Scientist: How does a small protein grip a mostly helical surface where greasy leucines and isoleucines lie among charged and polar side chains? It has to cover the former without stranding the latter away from water. Our target is a phage gp6-like head-tail connector protein from Bacillota, and the binder is a 66-residue minibinder.

The target sequence is: MTLEELKNYLRVDGTEEDALLGSIQIAAEKYLENAGIAKDYTNDLYSIAVKLLVTHWYENRNAVVVGSISKNMEFSLSSIMAQLKYCGGDII

The starting binder is: LSKAIFRVIADYIYENFGEDAYFRLMNARDDREILDVIRKIKKKKTSNKSKKRILKAFEKIIEEAL

Predicted structure:
């Protein structure tokens, strides 16, 4: 996912937050990797999981530490992550 | 439901379910109506398991916002 794509759906103008947005995307990829989910932007589930994580941390960057998720986000994302862990690894 | 998360949902619907579904979603007046639109799309589009799973995740996100 490109920085331009990320900025577009977050509606971020200018370049002032490019470093922040890049760091949040890396954190999202690492969060999923640590949960056993390999980076695969050709998989719609992976792409949407990254988008949801990045959006969550960006909107709540003052209230939520990047790299952790709220209980509500954890519950919402759990179905996607479970499918990525089992279907991505178990479906050949 | 946050505006940014809504845009993630709307963008996915536009790319994967077409302009008509997208405009139905954008015309929803509140989170309840957004949920109703997503459920209708899920009912109509049963041919792709991956897309159906993503719509289920969207339902859960919206339900928690209600």
């Amino acid at each position: 996912m490109t920085l331009e794509e990320l900025k577009n759906y977050l509606r971020v103008d200018g370049t002032e937050e490019d470093a922040l947005l890049g760091s949040i995307q890396i954190a999202a990829e690492k969060y999923l990797e640590n949960a056993g989910i390999a980076k695969d932007y050709t998989n719609d589930l992976y792409s949407i999981a990254v988008k949801l994580l990045v959006t969550h941390w960006y909107e709540n960057r003052n209230a939520v530490v990047v790299g952790s998720i709220s209980k509500n986000m954890e519950f919402s994302l759990s179905s996607i992550m479970a499918q990525l862990k089992y279907c991505g690894g178990d479906i050949i | 439901l946050s505006k940014a998360i809504f845009r993630v949902i709307a963008d996915y619907i536009y790319e994967n379910f077409g302009e008509d579904a997208y405009f139905r979603l954008m015309n929803a007046r509140d989170d309840r109506e957004i949920l109703d639109v997503i459920r209708k799309i899920k009912k109509k589009k049963t041919s792709n398991k991956s897309k159906k799973r993503i719509l289920k995740a969207f339902e859960k996100i919206i339900e928690e916002a209600l």

Colleague: Every structure and effect here comes from computer prediction rather than measurement. Each mutant is compared with the incumbent, the best design so far. For now that is the starting binder, which the model cannot place on the target with confidence.

Scientist: Then no binder residue has known contacts yet. The first mutant carries V8S and Y12N, in helix 1. True or false: it is predicted to bind less tightly than the incumbent.

Colleague: True, and its placement is still uncertain. Both mutations trade hydrophobic surface for small polar groups, perhaps leaving less to bury.

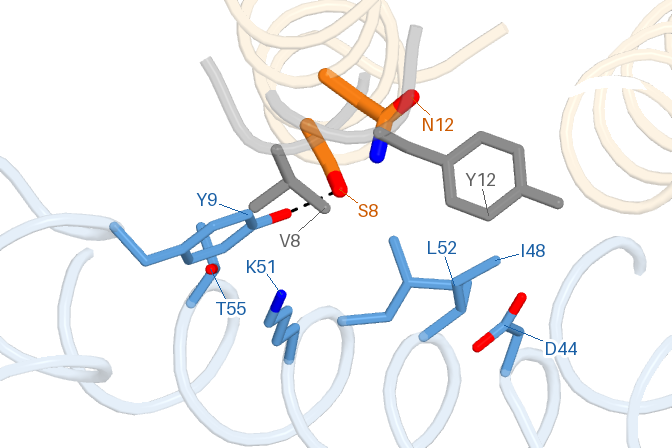
V8S and Y12N near target Y9, D44, I48 and L52, with old side chains gray, new ones orange and target residues blue. In every panel, a dashed line is a polar contact in that particular model; some don't hold up in repeat predictions, and the text doesn't count them.

Scientist: Classify the predicted effect on binding of A4P in helix 1 with I54M in helix 4: increased, decreased or unchanged.

Colleague: Decreased, again without a reliable pose. Proline lacks the amide hydrogen used in helical hydrogen bonds and may disturb helix 1, but I can't separate its effect from methionine's.

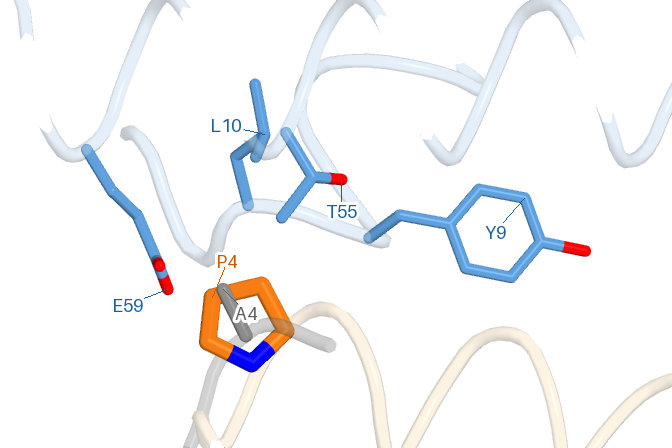
A4P with target Y9, L10, T55 and E59.

Scientist: Could K3R in helix 1, together with K45R in a loop, weaken the interaction?

Colleague: Unlikely; predicted binding stays similar, and the pose stays unresolved. Both mutations keep a long, positive side chain. The incumbent remains.

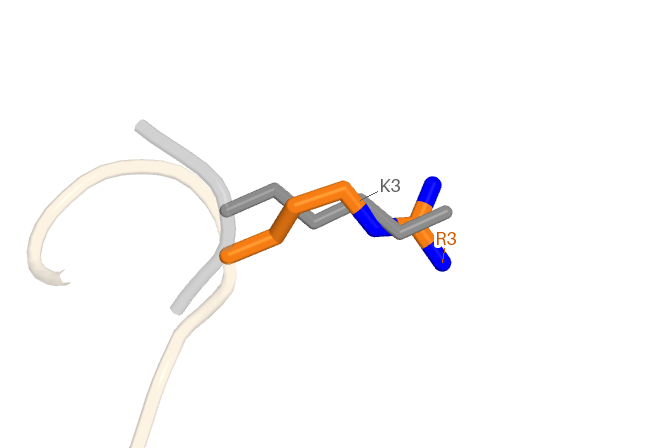
K3R, with no target residue near enough to be drawn.

Scientist: Is the mutant with F58S and E64D, both in helix 4, a predicted improvement?

Colleague: No, a step backward, with no dependable contacts to interpret. Losing a large aromatic ring could cost packing within the binder or against the target, and aspartate suits helices less well than glutamate.

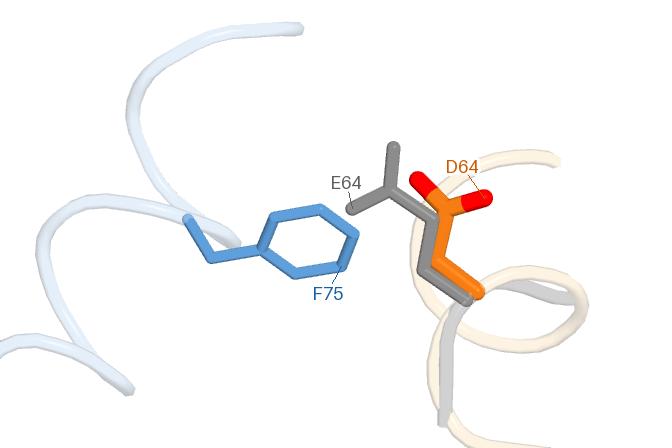
E64D beside target F75, with the old binder laid onto the new pose.

Scientist: Does R53K, in helix 4, enhance binding?

Colleague: No, predicted binding is about the same, so it is not kept. The charge is conserved, though comparing two uncertainly placed binders says little about this position.

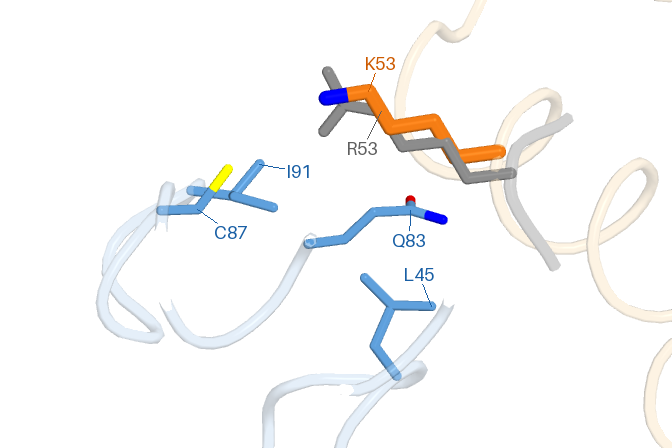
R53K with target L45, Q83, C87 and I91.

Scientist: Next come A4I and V8A in helix 1, where the old residues have no established contacts. True or false: this mutant is predicted to bind less tightly.

Colleague: False; it is predicted to bind more tightly and becomes the incumbent. A defined pose now appears. Binder I4 nestles against target L52, T55, H56 and M73, while binder A8 touches target L52 and hydrogen-bonds through its backbone to target Y9. Isoleucine plausibly fills a hollow while alanine lets the helix approach closely, although this pair cannot apportion the credit.

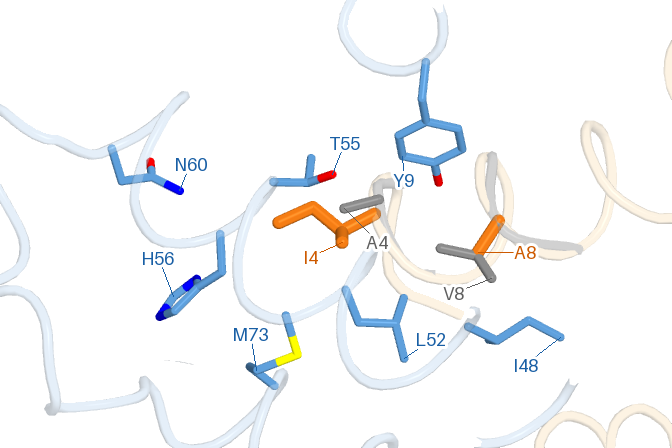
A4I and V8A among target Y9, L52, T55, H56 and M73, with the old binder laid onto the new pose.

Scientist: Binder E15, in helix 1, has no consistent target contact, and A57, in helix 4, rests on target L45. Classify the predicted effect of E15K with A57L.

Colleague: Increased, and both mutations are carried forward. L57 reaches target S79, I80 and Q83 as well as L45, and binder I61 now meets target S76. Against that, K15 sits near the like charge of target K51, and binder Y12 loses a hydrogen bond to target D44. Leucine's wider packing seems the likelier source of the gain, but neither mutation is tested alone.

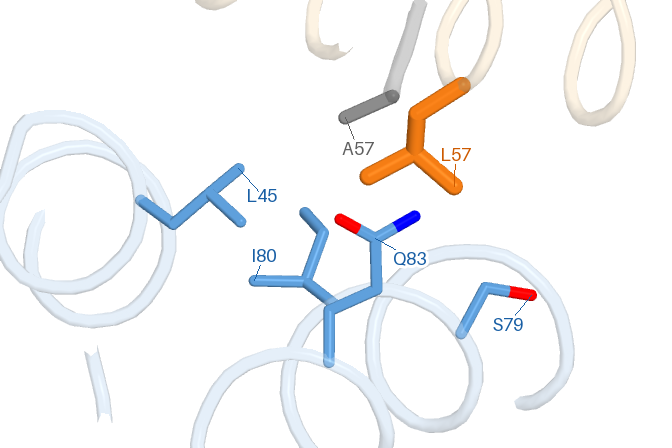
A57L with target L45, S79, I80 and Q83.

Scientist: In helix 4, R53 has no lasting target contact and E64 leans on target F75. Could R53L with E64Q weaken the interaction?

Colleague: Yes, the prediction is much weaker, and the pose becomes unreliable. Each mutation removes a charge, but the known contacts don't explain so large a loss.

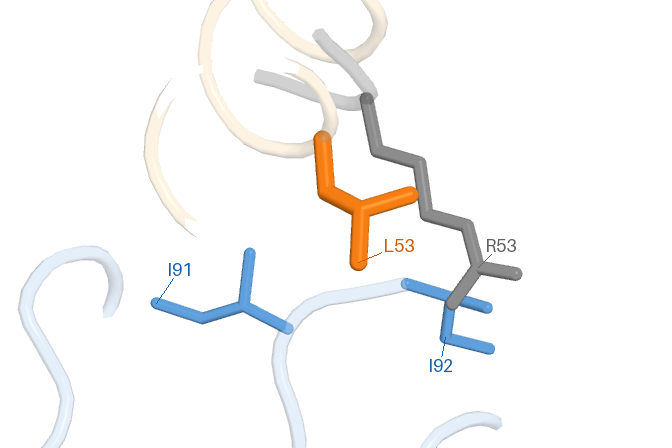
R53L near target I91 and I92.

Scientist: In helix 1, Y12 lies against target D44 and I48, and K15 is near target K51. Is Y12K with K15R a predicted improvement?

Colleague: No, a large step backward, with no trustworthy placement. Lysine might seem a partner for target D44, but it gives up the ring covering I48, and arginine keeps a positive charge near K51. I suspect the lost ring, without being able to isolate it.

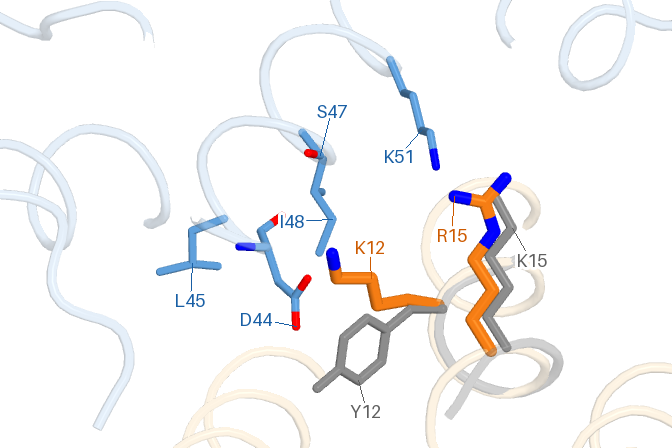
Y12K and K15R near target D44, I48 and K51, with the mutant laid onto the earlier design's pose.

Scientist: Binder F58, in helix 4, also contacts target I48. Does F58Y enhance binding?

Colleague: No, it greatly reduces predicted binding, and the model no longer settles on a pose. The only addition is a hydroxyl, which suggests a tight, nonpolar space with no room or hydrogen-bond partner for it.

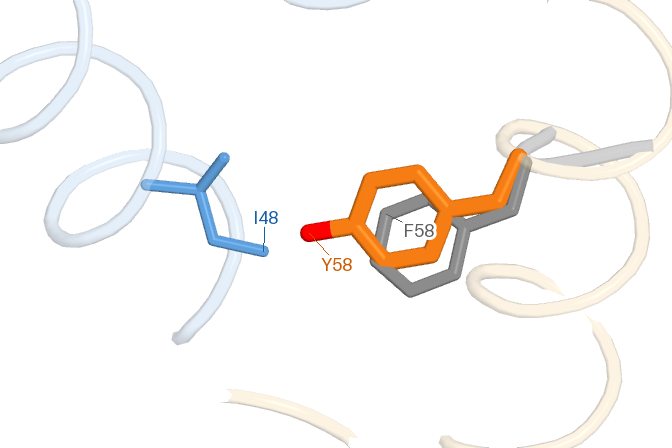
F58Y beside target I48, with the mutant laid onto the earlier design's pose.

Scientist: Binder R7, in helix 1, lies along target Y9 and forms a salt bridge with target E59, though it is also near target R11. Binder E64 touches target F75. True or false: R7L with E64T is predicted to bind less tightly.

Colleague: True, by a wide margin. T64 still touches F75, but L7 only grazes Y9 and cannot form the salt bridge. That points toward position 7, though threonine may contribute.

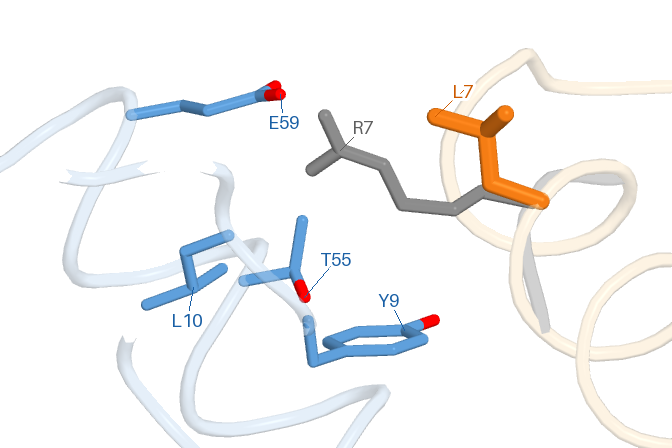
R7L with target Y9, L10, T55 and E59.

Scientist: Classify the predicted effect of R7I alone, replacing that same partner of target Y9 and E59.

Colleague: Decreased. Isoleucine keeps contact with Y9 and removes the like-charge pairing with target R11, yet still falls short. I infer that the salt bridge to E59 is worth more than any repulsion costs.

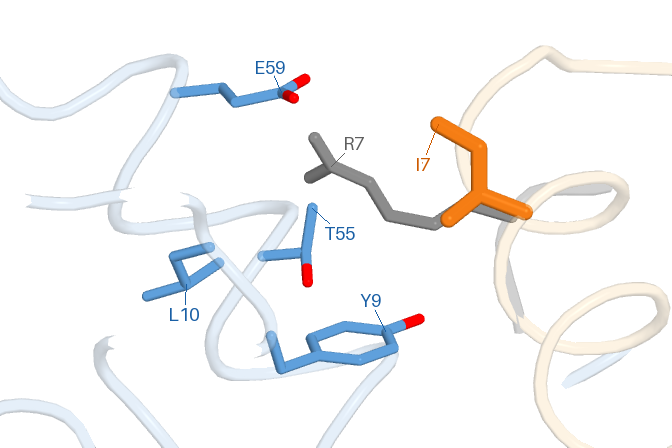
R7I with target Y9, L10, T55 and E59.

Scientist: Now R7V replaces that arginine, while L57Y replaces the leucine against target L45, S79, I80 and Q83. Could they weaken the interaction?

Colleague: Yes, they are expected to weaken it severely, and no confident arrangement remains. Valine cannot pair with target E59, and tyrosine may be too bulky where leucine fits. Either or both could be responsible.

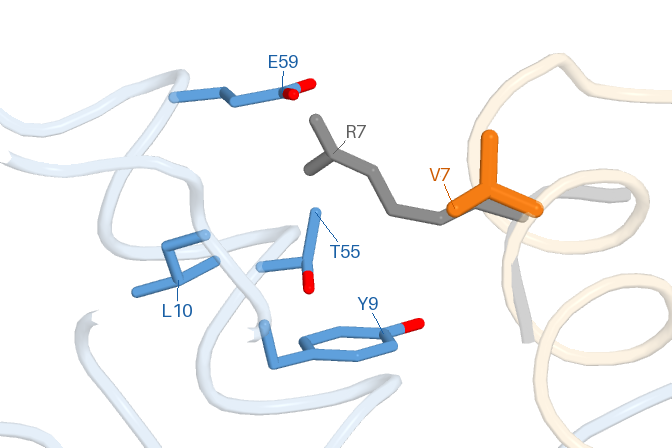
R7V near target Y9 and E59, with the mutant laid onto the earlier design's pose.

Scientist: Binder I4 touches target L52, T55, H56 and M73. Is I4V a predicted improvement?

Colleague: No, a step backward. Valine keeps L52 and T55 but no longer reaches H56 or M73. Isoleucine's extra carbon apparently helps fill this hollow, which supports a role for A4I in the earlier gain.

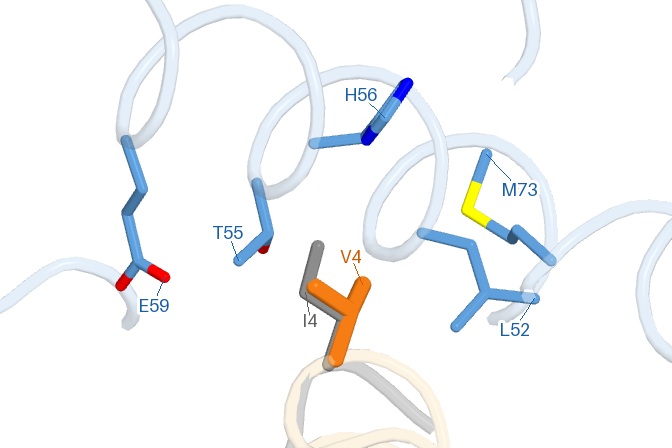
I4V with target L52, T55, H56 and M73.

Scientist: Does R53M enhance binding? It replaces only the helix 4 arginine that lacks a consistent target contact.

Colleague: No, predicted binding drops sharply and the pose is uncertain. The contacts don't account for it. Both mutants with a hydrophobic residue here fare badly, whereas lysine is neutral in the starting binder, so the charge may matter, perhaps to the binder's own structure.

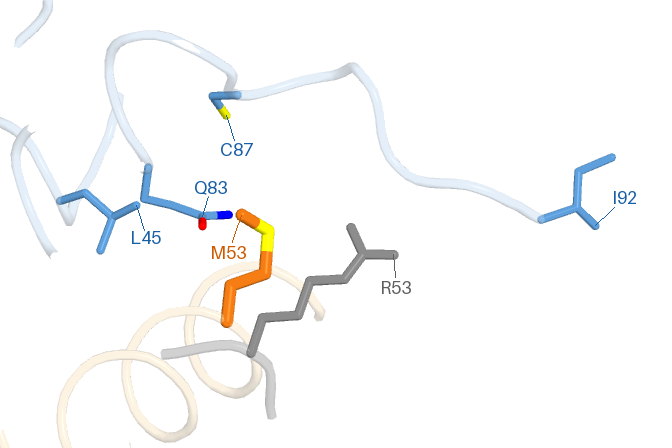
R53M with target L45, Q83, C87 and I92.

Scientist: R7M replaces the partner of target Y9 and E59, and N16Y replaces a helix 1 residue that just brushes target D44. True or false: this mutant is predicted to bind less tightly.

Colleague: True, far less tightly, and it cannot be placed reliably. Methionine is long and flexible but uncharged, so the result fits the other losses at position 7. The share due to N16Y is unknown.

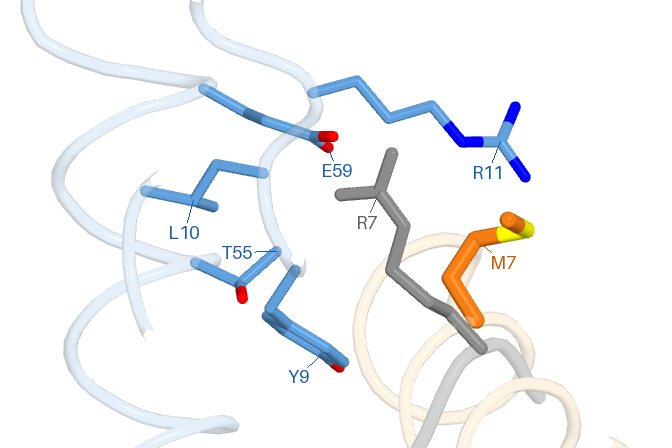
R7M with target Y9, R11 and E59.

Scientist: Binder I5, in helix 1, sits against target L52 and S76. Classify the predicted effect of I5V.

Colleague: Greatly increased, making this the incumbent. V5 keeps S76 and exchanges L52 for target M73. Binder S2 now meets target N72, and binder R53 meets target I91. The smaller side chain may let the whole binder settle more snugly. Removing a carbon thus has opposite predicted effects at neighboring positions 4 and 5.

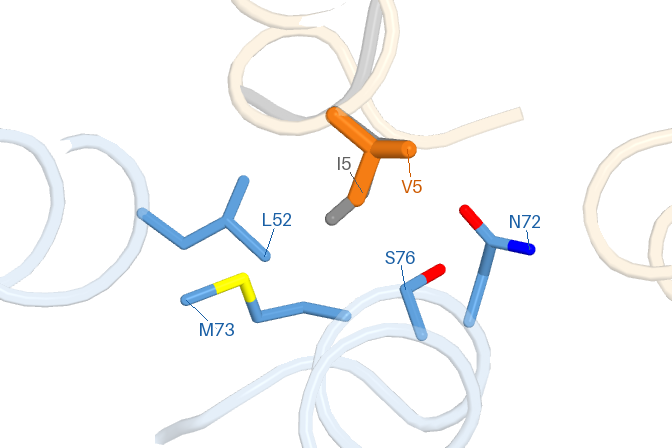
I5V with target L52, N72, M73 and S76.

Scientist: Binder A65, in helix 4, makes only glancing contact with target N72. Could A65K weaken the interaction?

Colleague: Yes, it likely weakens it, so alanine stays. Lysine hardly touches N72 either. Binder I61 gains target I80, but S2 loses its backbone hydrogen bond to N72, and I4 and V5 both lose target M73. The longer side chain may nudge the start of the binder out of position.

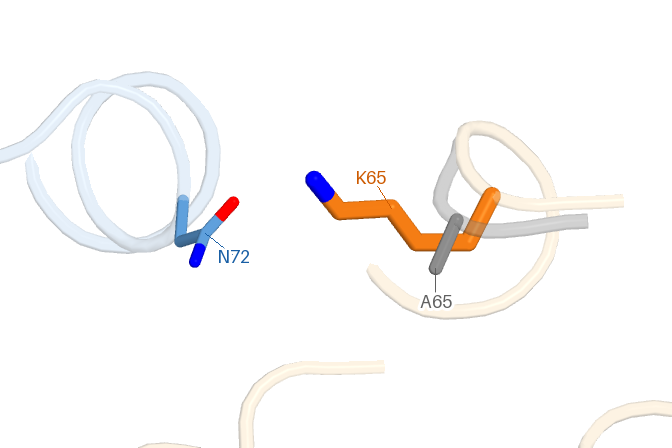
A65K beside target N72.

Scientist: Which design comes out best overall?

Colleague: The one carrying A4I, I5V, V8A, E15K and A57L. It has a confidently modelled interface and is predicted to bind far better than the starting binder.

Its sequence is: LSKIVFRAIADYIYKNFGEDAYFRLMNARDDREILDVIRKIKKKKTSNKSKKRILKLFEKIIEEAL

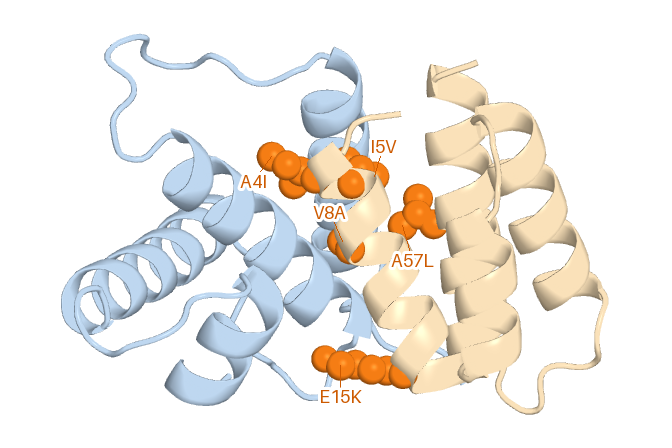
The final complex, with the target pale blue, the binder pale orange and side chains that differ from the start as orange spheres.

Scientist: What does this target want from a binder?

Colleague: The predictions favor closely fitted hydrophobic side chains on two helices, with charged partners alongside. On binder helix 1, they favor isoleucine at 4 against target L52, T55, H56 and M73, and the smaller valine at 5 against target M73 and S76. Arginine at 7 pairs with target E59 and hydrogen-bonds to the backbone of target Y9. Alanine at 8 and tyrosine at 12, which covers target D44 and I48, belong to the favored design, though neither is tested alone. Binder D11 adds a salt bridge to target K51 but is never varied.

On helix 4, the predictions favor phenylalanine at 58 against target I48 and, less certainly, leucine at 57 against target I80 and Q83. Binder I54, I61 and E64 extend the packing to target L45, S76 and F75. Arginine is worth keeping at 53, and alanine at 65.

They disfavor hydrophobic replacements for either arginine, a hydroxyl on the ring at 58, lysine at 65, and a smaller side chain at 4 or a larger one at 5.